The target was a DUF1330 domain-containing protein from Actinomycetes.

Target sequence: MPAYVISEVRITNRDAVERYKPLAAQAAAAYGGRYLARDAVPEALEGAFEPDERLVILQFDTIGQAHAWYASDAYRQALDAARDGLARRLFIVEGTPAVDPTSCPG

Starting antibody Fv, with heavy (H:) and light (L:) chains each numbered sequentially: VH: EVQLVQSGAEVKKPGASVKVSCKASGYTFTDGFMSWVRQAPGQRLEWMGYIVPVIDIKKYNEKFTGRVTITRDTSASTAYMELSSLRSEDTAVYYCARRSYFSRNIPVFALDYWGQGTLVTVSS VL: DIQMTQSPSSLSASVGDRVTITCRASQDIRNYVNWYQQKPGKAPKLLLYYADKLESGVPSRFSGSGSGTDYTLTISSLQPEDFATYFCQQYYYEPLTFGGGTKVEIK

Structure prediction before any mutation:
Amino acid sequence: MPAYVISEVRITNRDAVERYKPLAAQAAAAYGGRYLARDAVPEALEGAFEPDERLVILQFDTIGQAHAWYASDAYRQALDAARDGLARRLFIVEGTPAVDPTSCPG
Amino acid sequence: EVQLVQSGAEVKKPGASVKVSCKASGYTFTDGFMSWVRQAPGQRLEWMGYIVPVIDIKKYNEKFTGRVTITRDTSASTAYMELSSLRSEDTAVYYCARRSYFSRNIPVFALDYWGQGTLVTVSS
Amino acid sequence: DIQMTQSPSSLSASVGDRVTITCRASQDIRNYVNWYQQKPGKAPKLLLYYADKLESGVPSRFSGSGSGTDYTLTISSLQPEDFATYFCQQYYYEPLTFGGGTKVEIK
Repeated sequence: MPAYVISEVRITNRDAVERYKPLAAQAAAAYGGRYLARDAVPEALEGAFEPDERLVILQFDTIGQAHAWYASDAYRQALDAARDGLARRLFIVEGTPAVDPTSCPG
Repeated sequence: EVQLVQSGAEVKKPGASVKVSCKASGYTFTDGFMSWVRQAPGQRLEWMGYIVPVIDIKKYNEKFTGRVTITRDTSASTAYMELSSLRSEDTAVYYCARRSYFSRNIPVFALDYWGQGTLVTVSS
Repeated sequence: DIQMTQSPSSLSASVGDRVTITCRASQDIRNYVNWYQQKPGKAPKLLLYYADKLESGVPSRFSGSGSGTDYTLTISSLQPEDFATYFCQQYYYEPLTFGGGTKVEIK
């Protein structure tokens, strides 16, 4: 089952974000992560978002890989470069299993 | 309980290779990192490298580049370290040591469980 | 490589003594340091991580402090089971490096 790492980040410290981004991308790539959305401006269909709010969606093939990525030395170095300057909520959700269209239950 | 059980002591001649095994139990083998650390008699601990079993990522201390190979067999919950072109200064106790991903949802970068150690003696 | 220099290399102490062991890094390691205890013939045991966080099951008489290049392990009241070798380990940069150790002996 895939895993999705979702970041709801506020762009209030541009320098911290710019130090973080290249290192975070390197760590994600090393652990098989793929960005589905990065630094994206949410379009509110219902509810409200702050104007400086951005969204990141990072996919891993399994939740185990996502855990390894977050606990990695590579990602620790990205967070360290940000010097605690990131204003975000970061979380993981496990996706639904892919269904092979040629498979037949039963 | 977490246990790391290593293969037995070995005596080798210079130029040979040694492969040490580390069988894990008491946790899901792919839910952590496995490190290899050695200690020569009267000397400090020395980090050799680690493997990330879930995706087979390996990191090595450059001091051992070309001589050390770290592998795993996830179906056997076992990590391996092979050191080639042995020299007398490679005489040491070799440890495997786990780094779990998290403790109370906080990443942990410390070796929380260690194997019993494997003495490798290199003598002519 | 980041070098970790421990002092003293050995000390003699009595049960009940306060013991202080220091570790100096060759550069700022930003609290990325762990402390281990090792008894003769045994594997190391984790005591503290991230400079001052106590590992689960480790007695509260063990504490850590420091910042930058200088870090300290303190045993507030030495117990008979605390006679061992103690060492620090940095994880700021690879290769991961260990201090030379401090042997705590009975006086």

Every structure and every verdict on binding here was computed from a model, and none was measured.

## Variant 1: H:V52L and L:Y32F

H:V52L lengthened a CDR-H2 valine that rested on target Y31. L:Y32F removed the hydroxyl from a CDR-L1 tyrosine that lay against target R76 and D80 and hydrogen-bonded to D80.

The variant came out far behind the starting design in the prediction, and it could not be placed reliably on the target. Losing the hydrogen bond or crowding target Y31 could have been responsible.

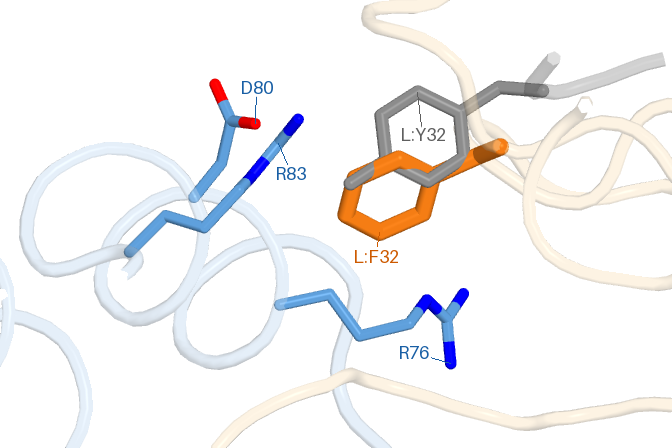
L:Y32F near target R76, D80 and R83, with the old side chain in gray, the new one in orange and target residues in blue. Only one of the repeated predictions is pictured each time, with dashes for its possible hydrogen bonds; the text follows the consensus of the predictions, so the two can differ.

## Variant 2: H:Y101R and L:Y32I

H:Y101R put a flexible, charged side chain in place of a CDR-H3 ring that covered H67, A68 and A71 on a target helix. L:Y32I replaced the tyrosine at target R76 and D80 with a branched aliphatic residue.

The calculation strongly disfavored the pair, and the starting design remained the running best. No dependable pose emerged, perhaps because both chains had given up an aromatic contact at once.

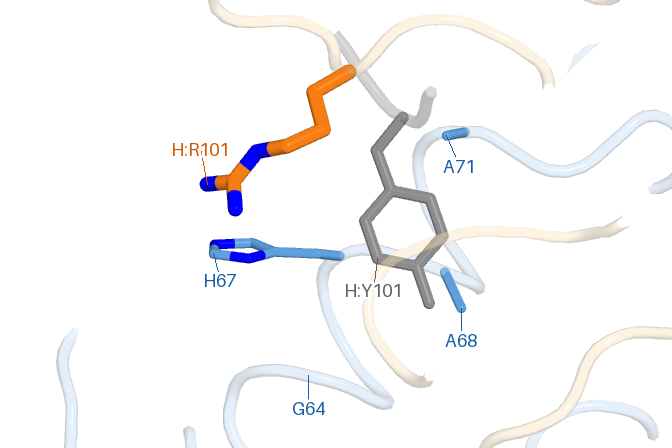
H:Y101R overlaid on the earlier design's pose, beside target G64, H67, A68 and A71.

## Variant 3: H:I57L and H:F109Y

H:I57L moved the branch point of a CDR-H2 side chain touching target Y31. H:F109Y added a hydroxyl to a CDR-H3 ring that contacted target A71, S72, D73 and R76.

This variant was expected to be a stronger binder and became the running best, carrying both mutations forward. H:L57 still touched Y31, while H:Y109 packed only against R76. Elsewhere, H:Y50 lost its hydrogen bond to target D73, and L:R30 no longer sat near the like charge of target R83. Reduced repulsion may have helped, but the contacts did not clearly explain the gain.

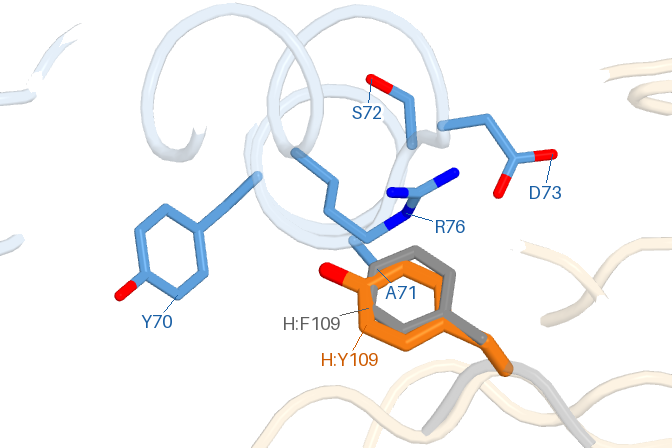
H:F109Y with target Y70, A71, S72, D73 and R76.

## Variant 4: H:L57M and H:Y101G

H:L57M placed a more flexible chain where leucine met target Y31. H:Y101G removed the side chain that lay across target H67, A68 and A71.

Together they were predicted to be very harmful and were dropped. H:M57 kept the Y31 contact, but H:G101 only grazed A71. H:F33 also lost touch with target Y31, and H:F102 with target A71. The likeliest cause was the missing ring, possibly compounded by glycine loosening the loop.

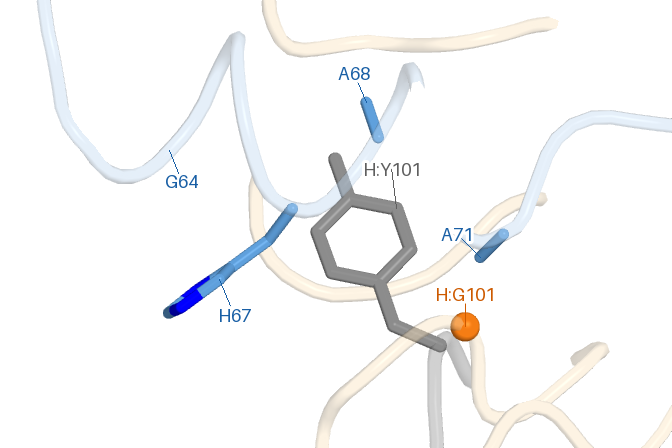
H:Y101G with target G64, H67, A68 and A71.

## Variant 5: H:Y101F and L:L96R

H:Y101F took just the hydroxyl off the ring at target H67, A68 and A71. L:L96R introduced a positive charge in CDR-L3, where leucine had made no consistent contact with the target.

The pair came out ahead in the prediction, and both mutations joined the running best. H:F101 preserved the tyrosine's contacts, and L:R96 formed a salt bridge with target D73. Arginine plausibly suited this spot because it could reach an acidic residue that also lay near the binder's own negative L:E94. The variant did not separate the effects of its two mutations, however.

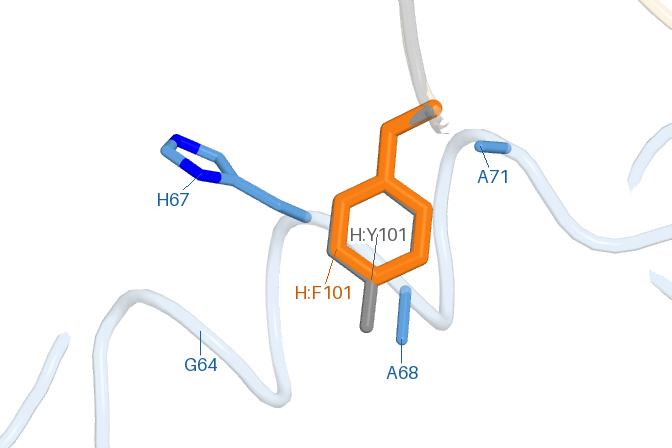
H:Y101F beside target G64, H67, A68 and A71.

## Variant 6: H:F102S and H:Y109S

Two CDR-H3 rings became small and polar. H:F102S replaced the one against target H67, Y70 and A71, and H:Y109S the one against target R76.

The result was expected to be a much weaker binder than the running best. H:S102 made no lasting contact, and H:S109 merely brushed target D73. H:P107 came away from target Y70 and A71, as did H:F33 from target Y31. Serine was probably too small to fill either space or to support the neighboring residues.

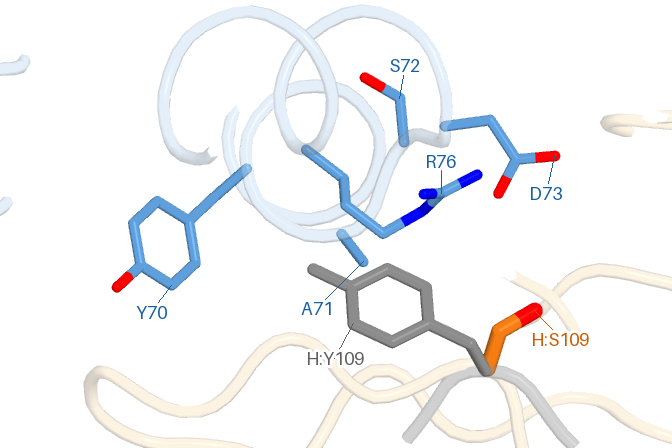
H:Y109S among target Y70, A71, S72, D73 and R76.

## Variant 7: H:P107Q and H:Y109L

H:P107Q exchanged a CDR-H3 proline resting on target Y70 and A71 for glutamine. H:Y109L made the side chain at target R76 aliphatic.

These mutations were expected to hurt considerably, and neither was kept. H:L109 still reached R76, but H:Q107 had no stable contact, and H:F33 and H:V54 lost packing. New contacts, H:I106 against target L79 and a salt bridge from L:R30 to target D80, did not compensate. Proline may have both covered the helix and held the loop in shape.

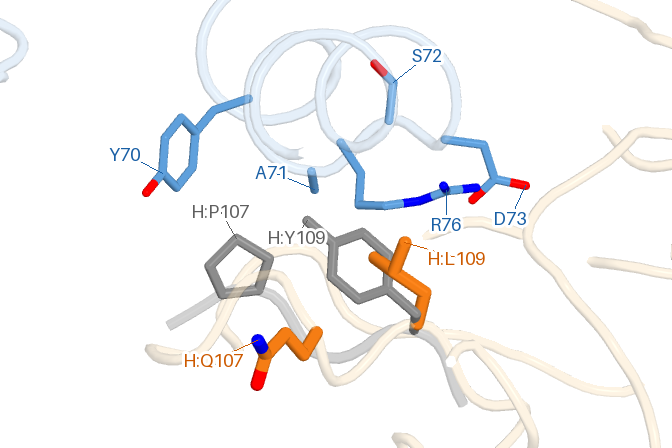
H:Y109L and H:P107Q with target Y70, A71, S72, D73 and R76.

## Variant 8: H:V54I and H:F101Y

H:V54I enlarged a CDR-H2 valine touching target Q65. H:F101Y restored the hydroxyl to the ring over target H67, A68 and A71.

The variant came out about level in the prediction, so the running best stood. H:I54 reached target G64 as well as Q65, H:Y101 kept the ring's contacts, and the L:Y92 backbone lost its hydrogen bond to target R76. Either ring seemed acceptable at H:101, which hinted that the earlier gain owed more to L:L96R than to H:Y101F.

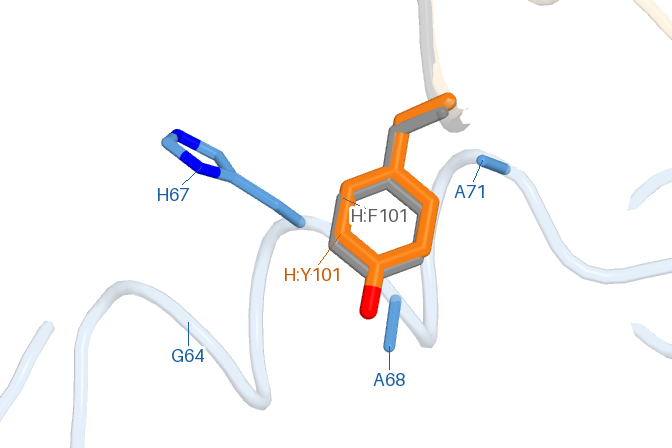
H:F101Y next to target G64, H67, A68 and A71.

## Variant 9: H:M34I and H:V54I

H:M34I altered a CDR-H1 residue with no regular target contact, while H:V54I again extended the valine at target Q65.

The combination was predicted to be harmless but offered no advantage, and it was not carried forward. H:I34 stayed out of the interface, H:I54 again added target G64, and H:F33 lost contact with target S72. Touching a little more of the helix apparently brought little benefit.

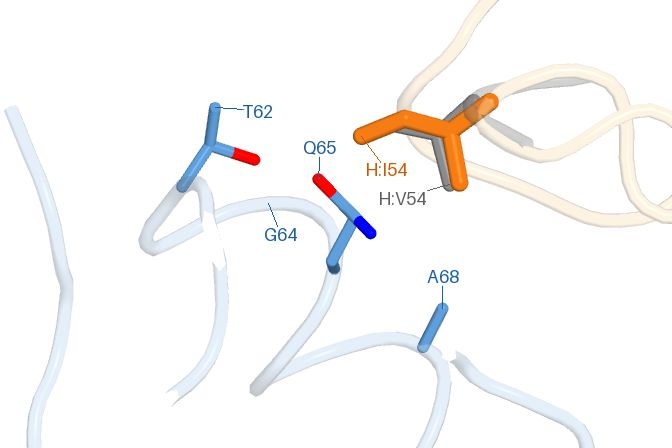
H:V54I with target T62, G64, Q65 and A68.

## Variant 10: H:F33V and H:L57S

H:F33V shrank a CDR-H1 residue that spanned target Y31, A68, A71 and S72 in the running best. H:L57S replaced the leucine on target Y31 with serine.

The prediction put this variant far behind, with no trustworthy placement on the target. Both mutations removed nonpolar surface around target Y31, which may have left that side of the interface poorly filled.

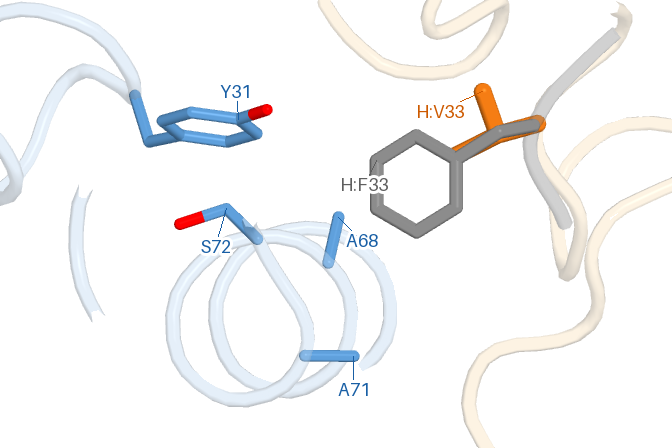
H:F33V superimposed on the earlier design's pose, with target Y31, A68, A71 and S72.

## Variant 11: H:V54N and L:R96H

H:V54N made the residue against target Q65 polar. L:R96H substituted histidine for the arginine that formed the salt bridge with target D73.

The calculation disfavored the variant, though less severely than the preceding one. H:N54 kept the Q65 contact and hydrogen-bonded to the backbone of target G64, while L:H96 scarcely reached D73. Histidine is shorter than arginine and mostly uncharged at neutral pH, so the lost salt bridge probably outweighed the new hydrogen bond. The cost of taking asparagine out of water may also have contributed.

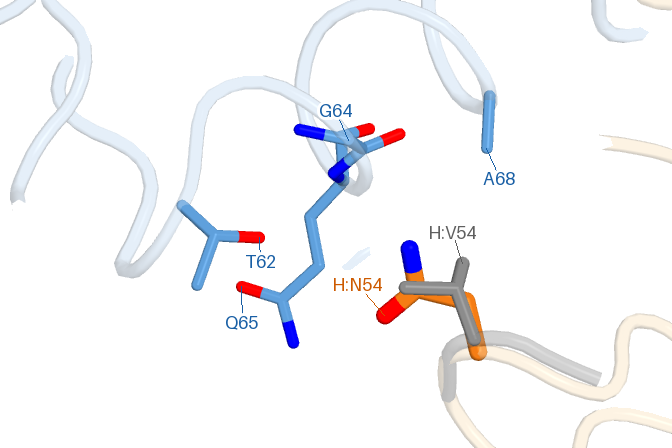
H:V54N beside target T62, G64, Q65 and A68.

## Variant 12: H:Y50L and H:R99N

H:Y50L replaced a CDR-H2 tyrosine in marginal contact with target Y31 and D73. H:R99N shortened a CDR-H3 arginine that hydrogen-bonded to the backbone of target A71.

A much weaker binder was expected, and the model settled on no reliable pose. Asparagine can donate hydrogen bonds but may have been too short to reach A71. The tyrosine could also have supported its neighbors despite touching the target so lightly.

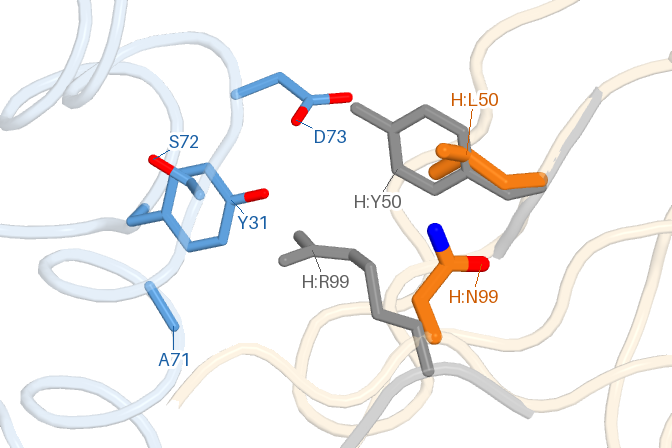
H:R99N and H:Y50L overlaid on the earlier design's pose, with target Y31, A71, S72 and D73.

## Variant 13: H:R99H and H:Y109E

H:R99H put histidine in place of the arginine bonded to target A71. H:Y109E exchanged the ring on target R76 for an acidic side chain.

The pair was heavily disfavored by the calculation, and its position on the target was uncertain. Glutamate might seem a natural partner for R76, but target D73 was also nearby. Removing a positive charge and adding a negative one near that aspartate may have been costly, as may histidine's shorter reach.

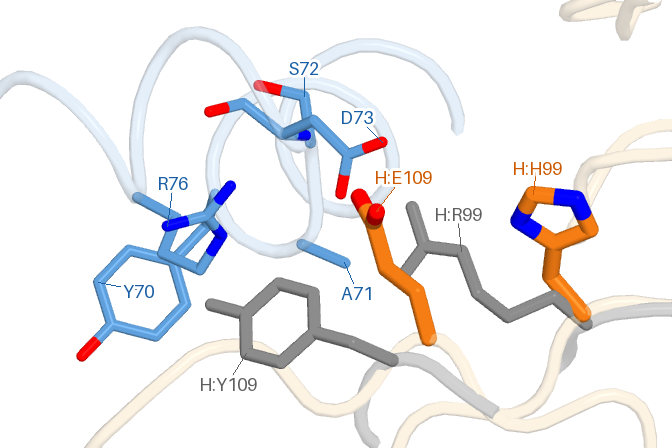
H:Y109E and H:R99H laid onto the earlier design's pose, with target Y70, A71, S72, D73 and R76.

## Variant 14: H:F33V and H:F102S

H:F33V removed the ring spanning target Y31, A68, A71 and S72, and H:F102S removed the one on target H67, Y70 and A71.

This variant fell far behind the running best in the prediction. Neither H:V33 nor H:S102 stayed in contact with the target. Both rings had helped enclose the small target A71, and shorter side chains presumably could not bridge the distance.

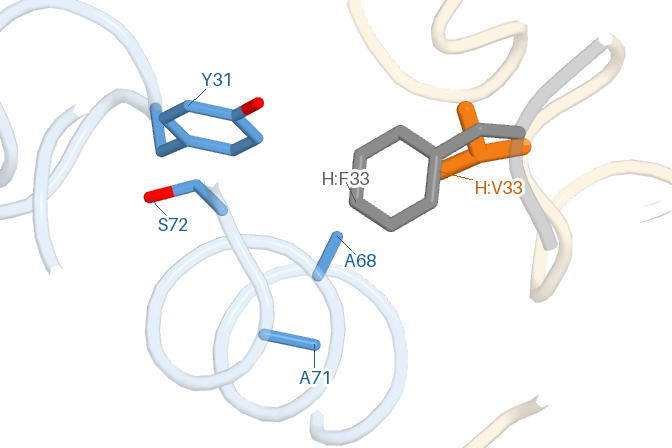
H:F33V with target Y31, A68, A71 and S72.

## Variant 15: H:I55F and H:F102S

H:I55F introduced a ring where a CDR-H2 isoleucine touched target Y31 and Q65. H:F102S again took away the ring at target H67, Y70 and A71.

The mutations were expected to hurt greatly, leaving the running best unchanged. H:F55 retained the isoleucine's contacts, whereas H:S102 again failed to engage the target. Every variant containing H:F102S fared much worse, which implicated that mutation, although it was never tested alone.

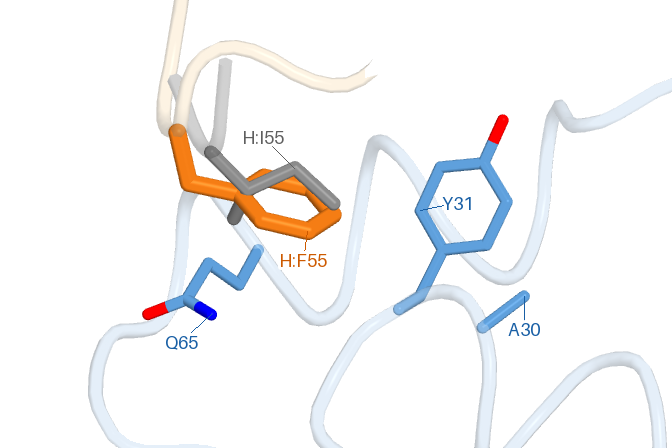
H:I55F near target A30, Y31 and Q65.

## The final design and what the predictions favored

Variant 5 was the best design overall, carrying H:I57L, H:Y101F, H:F109Y and L:L96R. It was expected to be a much stronger binder than the starting design, and its interface was modeled with confidence.

Final sequence: VH: EVQLVQSGAEVKKPGASVKVSCKASGYTFTDGFMSWVRQAPGQRLEWMGYIVPVIDLKKYNEKFTGRVTITRDTSASTAYMELSSLRSEDTAVYYCARRSFFSRNIPVYALDYWGQGTLVTVSS VL: DIQMTQSPSSLSASVGDRVTITCRASQDIRNYVNWYQQKPGKAPKLLLYYADKLESGVPSRFSGSGSGTDYTLTISSLQPEDFATYFCQQYYYEPRTFGGGTKVEIK

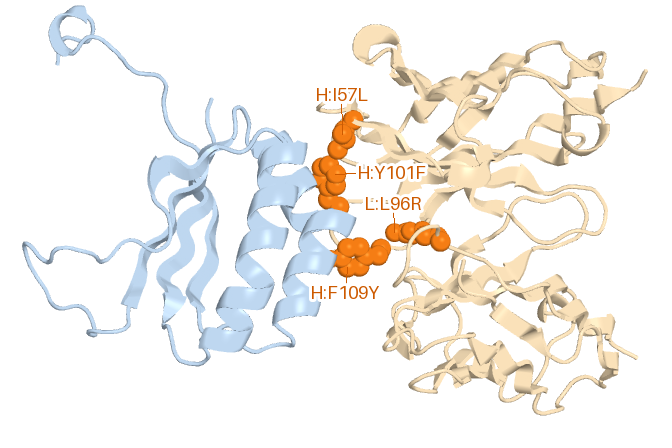
The whole final complex, with the target in pale blue, the binder in pale orange and side chains that differ from the start as orange spheres.

The predictions favored large rings around the target helix bearing H67, A68, Y70 and A71. That meant phenylalanine at H:33 and H:102 and either phenylalanine or tyrosine at H:101, with H:P107 alongside. They also favored nonpolar CDR-H2 residues over target Y31 and Q65, supplied by H:V52, H:V54, H:I55 and H:L57, with isoleucine tolerated at H:54.

On the polar side, the preferred design used long, positive side chains: H:R99 for the backbone of target A71 and L:R96 for target D73. The tyrosines H:Y109, L:Y32 and L:Y91 lay against target R76, which also hydrogen-bonded to the backbones of L:Y91 and L:Y92, while L:Y32 hydrogen-bonded to target D80.

The calculations argued against trading interface rings for small or charged residues, shortening either arginine, or replacing H:P107 or L:Y32. Because mutations always came in pairs, these preferences for single positions remained inferences. The predicted gains came from variants that preserved the size and character of the packing residues, in one case while also giving a target charge a new partner.